Scientist: How does a small helical binder grip a surface where greasy side chains lie among charged ones? The target is gSG7, a salivary protein of Anopheles stephensi.

Target sequence: TGKHVQQLMKVFRAIDFDFTKKAFYLHRAKYGVQNQLRNPLYLKAMSLPRSAKLSQPCLKKMIDEVNDLESTFYAGFSFNCHDHDQYSMDCLEAAEPTYLDGLKKLAASTEQCLVQK

Starting minibinder: MSNKELIESYFKENRDKKLKKLIKKLKKAKKKGNPKQIIKTSKQIIFVLSDGSIEEPIEIILKVLLS

Colleague: Every structure and shift in binding here comes from computation, not measurement. The binder's first helix lays I7, Y10 and F11 against target residues including Y42, L59 and I63. Its second helix sets F47 against target F19 and L26. Each mutant is compared with the incumbent, the best design so far.

Scientist: What does I39L do? That second-helix isoleucine has no lasting contact.

Colleague: Predicted affinity holds level. Leucine reaches target A14 and I15, apparently to little effect, and the mutation is not kept.

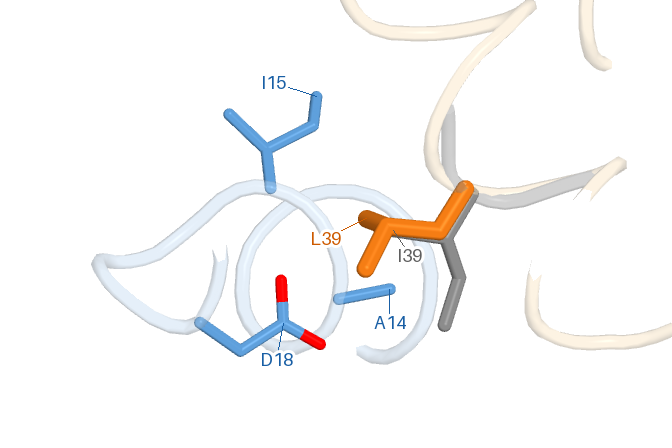
I39L near target A14, I15 and D18, with the old side chain gray, the new orange and target residues blue. In every panel, a dashed line is a polar contact in that particular model; the text follows the consensus of the predictions, so the two can differ.

Scientist: And I39L with K40D, whose lysine also lacks a steady partner?

Colleague: Again, predicted binding hardly moves. The binder shifts: L39 meets target I15 and D16, and D40 stays free. Binder K43 gains a salt bridge to target D16 while binder K18 loses one to target E70, possibly an even trade.

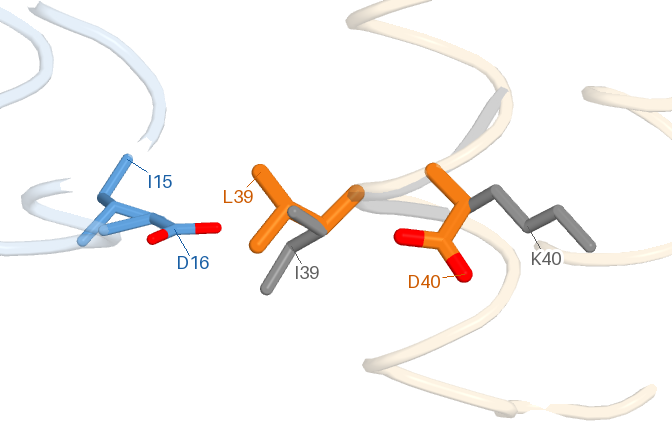
I39L and K40D with target I15 and D16.

Scientist: What about Q44Y, at another unengaged second-helix position?

Colleague: It is predicted to bind about as well, although tyrosine finds target Y74.

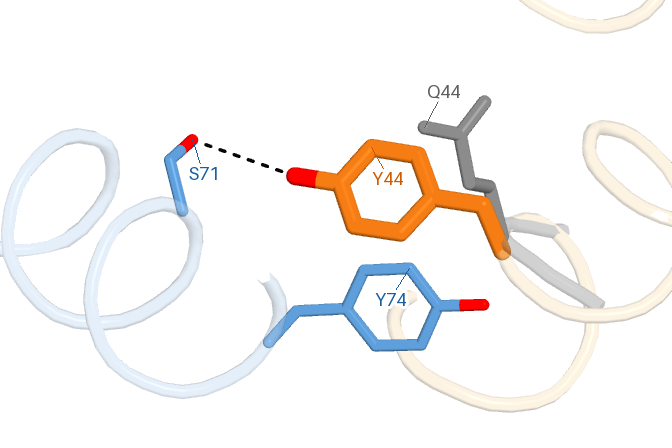
Q44Y with target S71 and Y74.

Scientist: And K40D alone, reversing that free lysine's charge?

Colleague: There is no appreciable predicted change. Aspartate finds no partner, and the binder settles differently, gaining some hydrogen bonding and losing some. The starting design remains the incumbent.

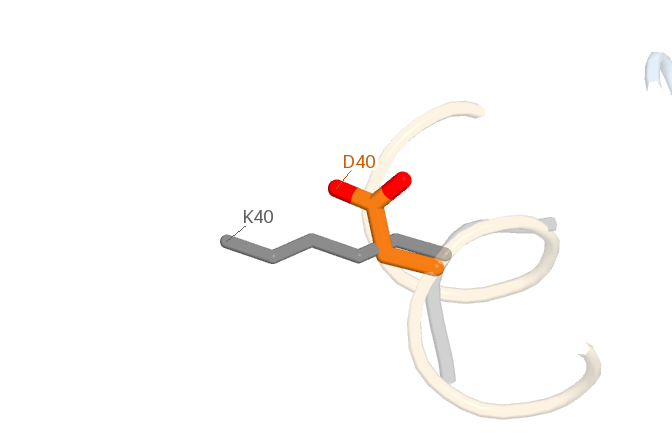
K40D, with no target residue near enough to draw.

Scientist: Binder I7 rests against target L41, Y42 and L54. What happens with I7R?

Colleague: Predicted affinity falls sharply, and no reliable bound arrangement emerges. Burying a charge among those hydrophobic residues probably costs too much, so isoleucine stays.

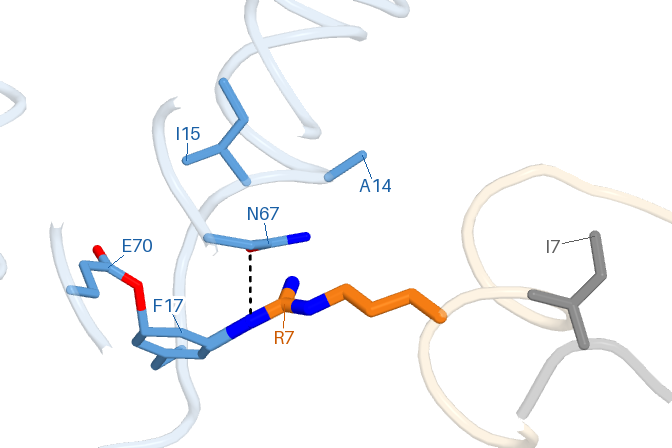
I7R with target A14, I15, F17, N67 and E70.

Scientist: Its neighbour L6 touches target L54. How does L6I fare?

Colleague: The prediction is a tie, so leucine stays. Isoleucine touches the same residue, suggesting either shape serves.

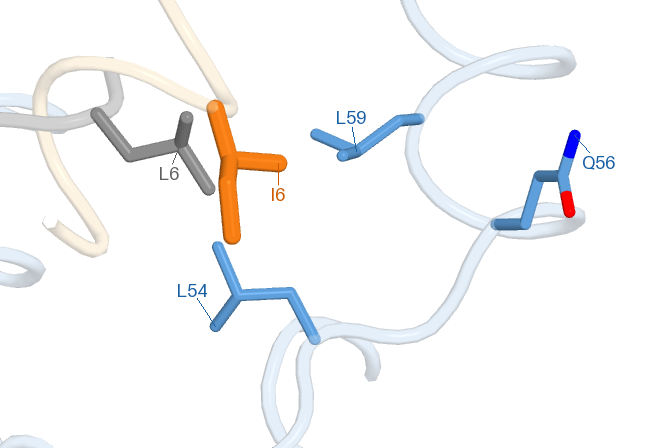
L6I with target L54, Q56 and L59.

Scientist: Take F47L with S50E. The phenylalanine meets target F19 and L26, and the loop serine grazes target K30.

Colleague: Predicted affinity rises, making this mutant the incumbent. Binder L47 nestles against target A23 and L26, and its backbone hydrogen-bonds to target K30, which binder E50 only brushes. Leucine may fit better and glutamate may suit the nearby positive charge, but this pair cannot divide the credit.

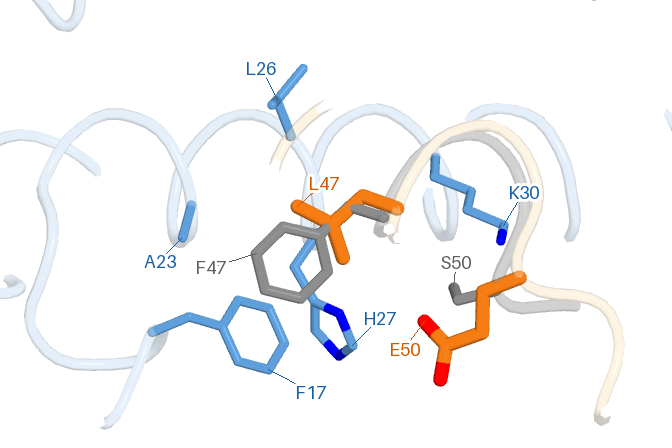
F47L and S50E with target F17, A23, L26, H27 and K30.

Scientist: Binder K43, on the second helix, lies against target I15 and F17. What about K43L?

Colleague: It is predicted to bind far better and is carried forward. The binder repositions, with leucine against target F19. A nonpolar side chain likely suits this patch because it has no charge to strip of water.

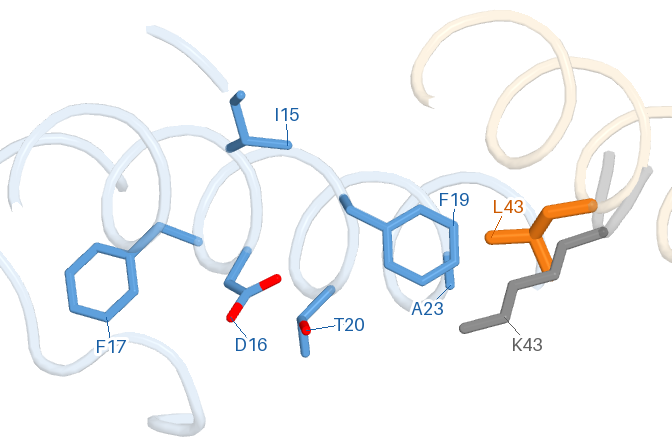
K43L with target I15, F17, F19 and their neighbours.

Scientist: Binder I39 still has no steady partner. What does I39A give?

Colleague: Much the same predicted affinity, so the incumbent stands. Alanine contacts target F12 and F19, but side-chain size here seems to matter little.

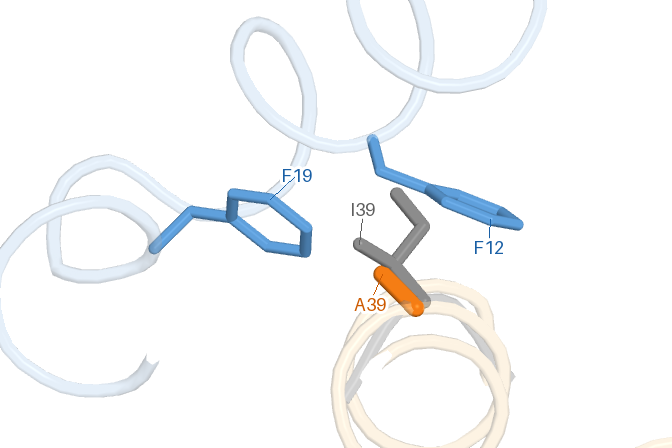
I39A with target F12 and F19.

Scientist: Binder K40 now forms a salt bridge with target D18 and touches target F19. How does K40D do here?

Colleague: Predicted binding stays level, and lysine is retained. Aspartate pairs with target K22 but sits near the negative target D16, so attraction and repulsion may cancel.

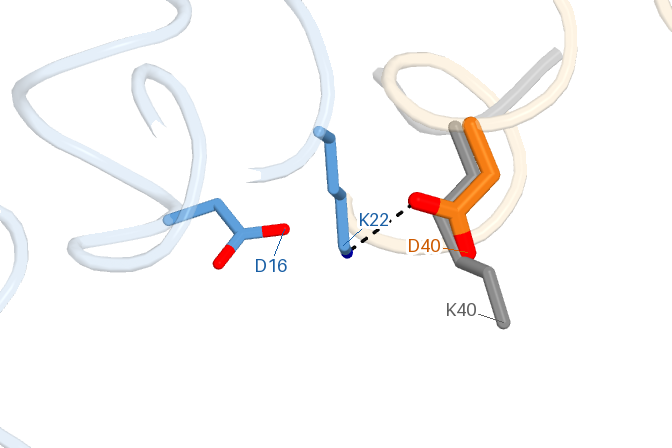
K40D with target D16 and K22.

Scientist: Consider F11D with Q44Y. The phenylalanine contacts target V33, L37, R38, M62 and I63, and the glutamine now touches target L26.

Colleague: This mutant is predicted to bind far worse, cannot be placed with confidence, and is dropped. I suspect the aspartate, which swaps a well-surrounded ring for a charge, though F11D is not isolated here.

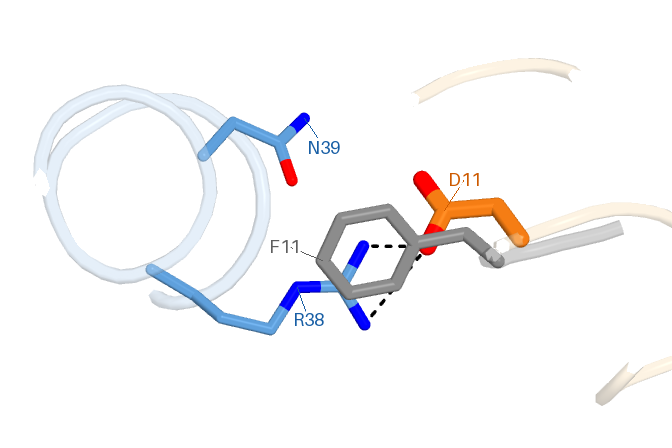
The F11D mutation with target R38 and N39.

Scientist: Then what of Q44Y alone, starting from that contact with target L26?

Colleague: Predicted affinity is essentially unchanged, which points to F11D as the pair's problem. Tyrosine spreads across target F19, K22 and L26, while binder E50 loses a hydrogen bond to target Y31. The incumbent stays.

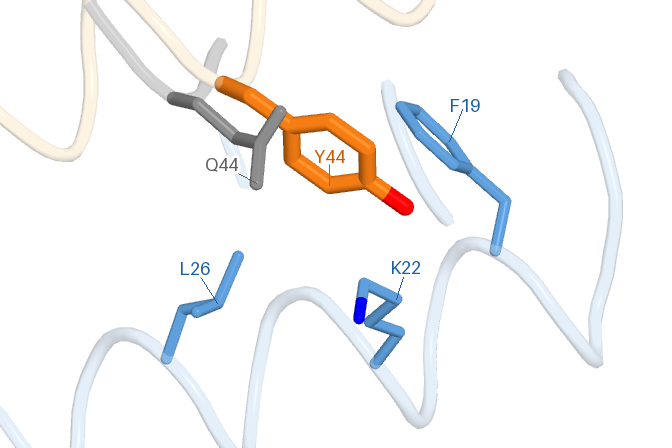
Q44Y with target F19, K22 and L26.

Scientist: Binder Y10 lies along target Q56, L59, K60 and I63. And Y10Q?

Colleague: Predicted affinity falls steeply, with no trustworthy placement. Glutamine probably cannot replace the ring's broad packing surface, so tyrosine is kept.

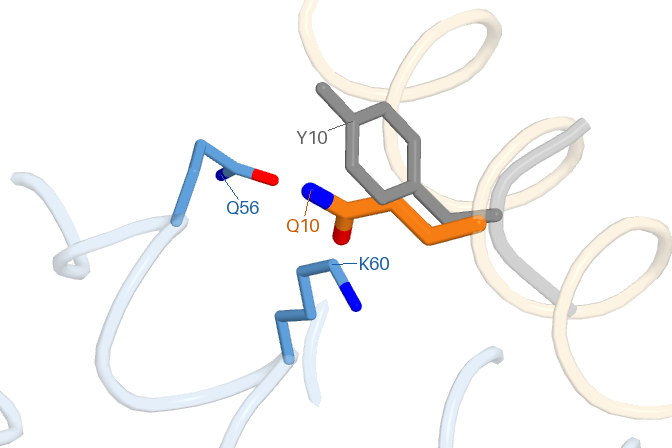
Y10Q with target Q56 and K60.

Scientist: What if the glutamine beside target L26 takes the mutation Q44E?

Colleague: The mutant is predicted to bind better and becomes the incumbent. Glutamate keeps that contact and adds a salt bridge to target K22, plausibly the source of the gain, since its shape is so like glutamine's. Binder K40 also pairs with target D16.

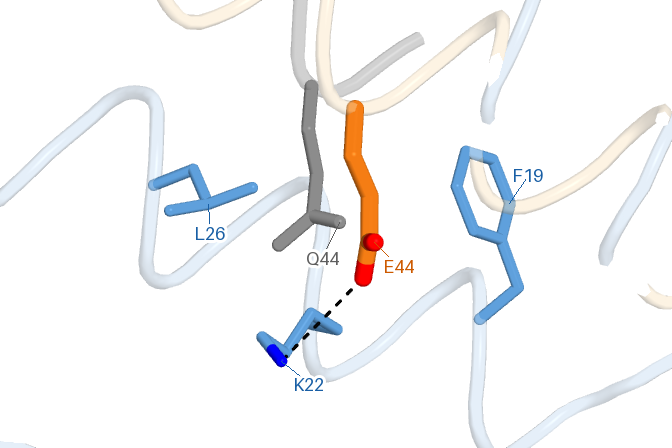
Q44E with target F19, K22 and L26.

Scientist: Binder E50 now has a backbone hydrogen bond to target K30. What does the reversion E50S do?

Colleague: Predicted affinity falls, so glutamate stays. Serine preserves the backbone bond, which therefore cannot explain the drop. Lost attraction to target K30 may contribute, as may binder E44's lost packing against target K22 and L26.

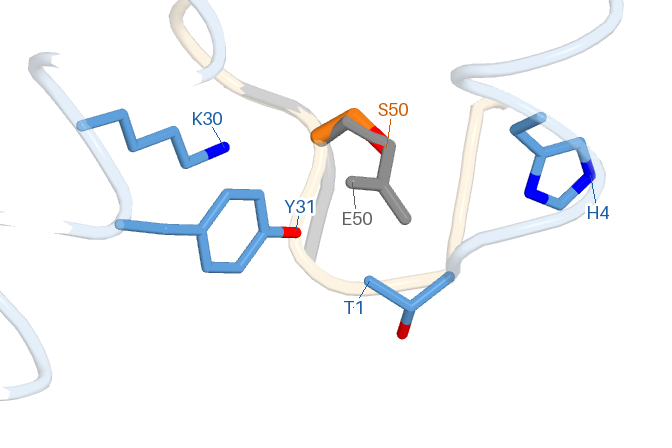
E50S with target T1, H4, K30 and Y31.

Scientist: How about E44Y with D51E? Binder E44 pairs with target K22 and touches target L26, while D51, in the binder's loop, has no regular contact.

Colleague: They leave predicted binding about where it is, and neither is adopted. Tyrosine covers target F19, K22 and L26, and binder E51 skims target R38. Either the wider packing or D51E might offset the missing salt bridge.

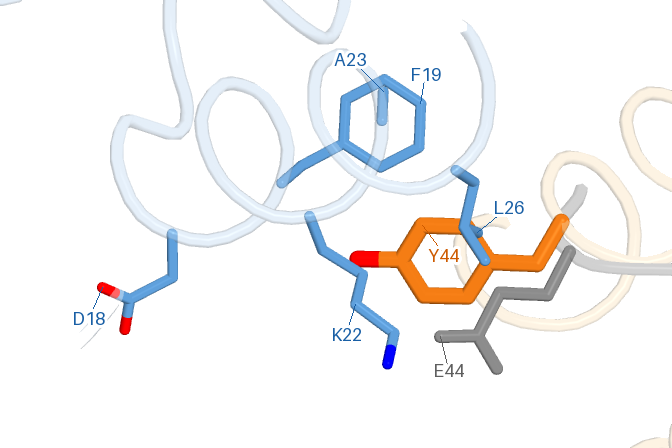
The E44Y mutation with target F19, K22, L26 and their neighbours.

Scientist: Binder L47 contacts target V5, A23 and L26, with its backbone bonded to target K30. What follows from L47F?

Colleague: A large fall in predicted affinity, without a dependable bound structure, so leucine remains. The starting design accommodates phenylalanine, so perhaps the ring is too bulky only for the way the second helix now sits.

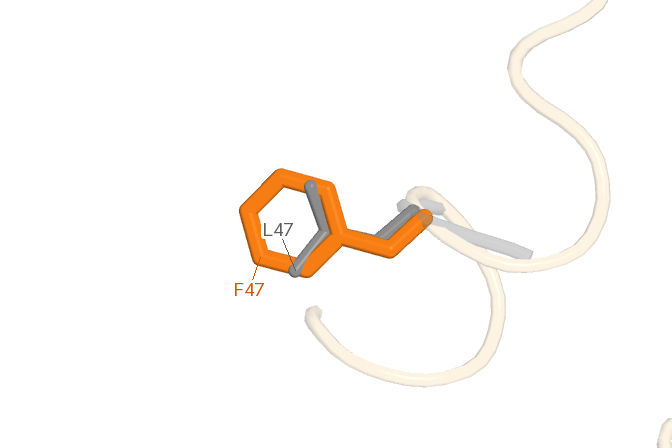
L47F, with no target residue within drawing range.

Scientist: And L47F at that same site together with D51E, at the unengaged loop aspartate?

Colleague: This too is predicted to bind far worse, and its placement is uncertain. The longer acid evidently does not rescue phenylalanine.

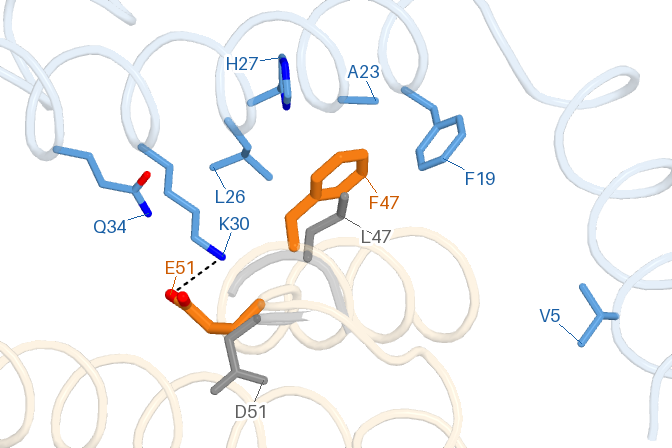
L47F and D51E with target V5, A23, L26, K30 and their neighbours.

Scientist: Which design is best overall?

Colleague: The one carrying K43L, Q44E, F47L and S50E. It is predicted to bind far better than the start, with moderate confidence in the modelled interface.

Final sequence: MSNKELIESYFKENRDKKLKKLIKKLKKAKKKGNPKQIIKTSLEIILVLEDGSIEEPIEIILKVLLS

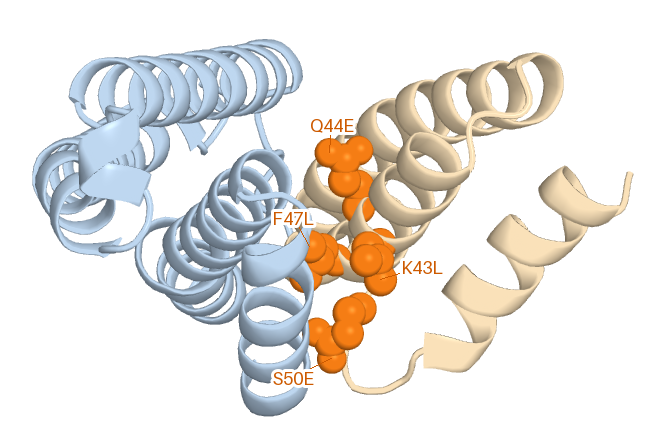
The final complex, target pale blue and binder pale orange, with side chains that differ from the start as orange spheres.

Scientist: So what does this target want from a binder?

Colleague: The predictions favor hydrophobic contact from both helices. The first supplies aliphatic I7 and aromatic Y10 and F11 for the surface around target L37, Y42, L59 and I63. The second does best with leucines: binder L43 against target L8, F12 and F19, and binder L47 against target V5, A23 and L26. Beside these, glutamates are favored at binder 44 and 50, near target K22 and K30.

The substitutions at binder 6, 39 and 40 make little predicted difference, even when they add contacts. What the predictions warn against is charge at binder 7, 43 and probably 11, giving up the ring at 10, and restoring phenylalanine at 47 once the second helix carries its other mutations.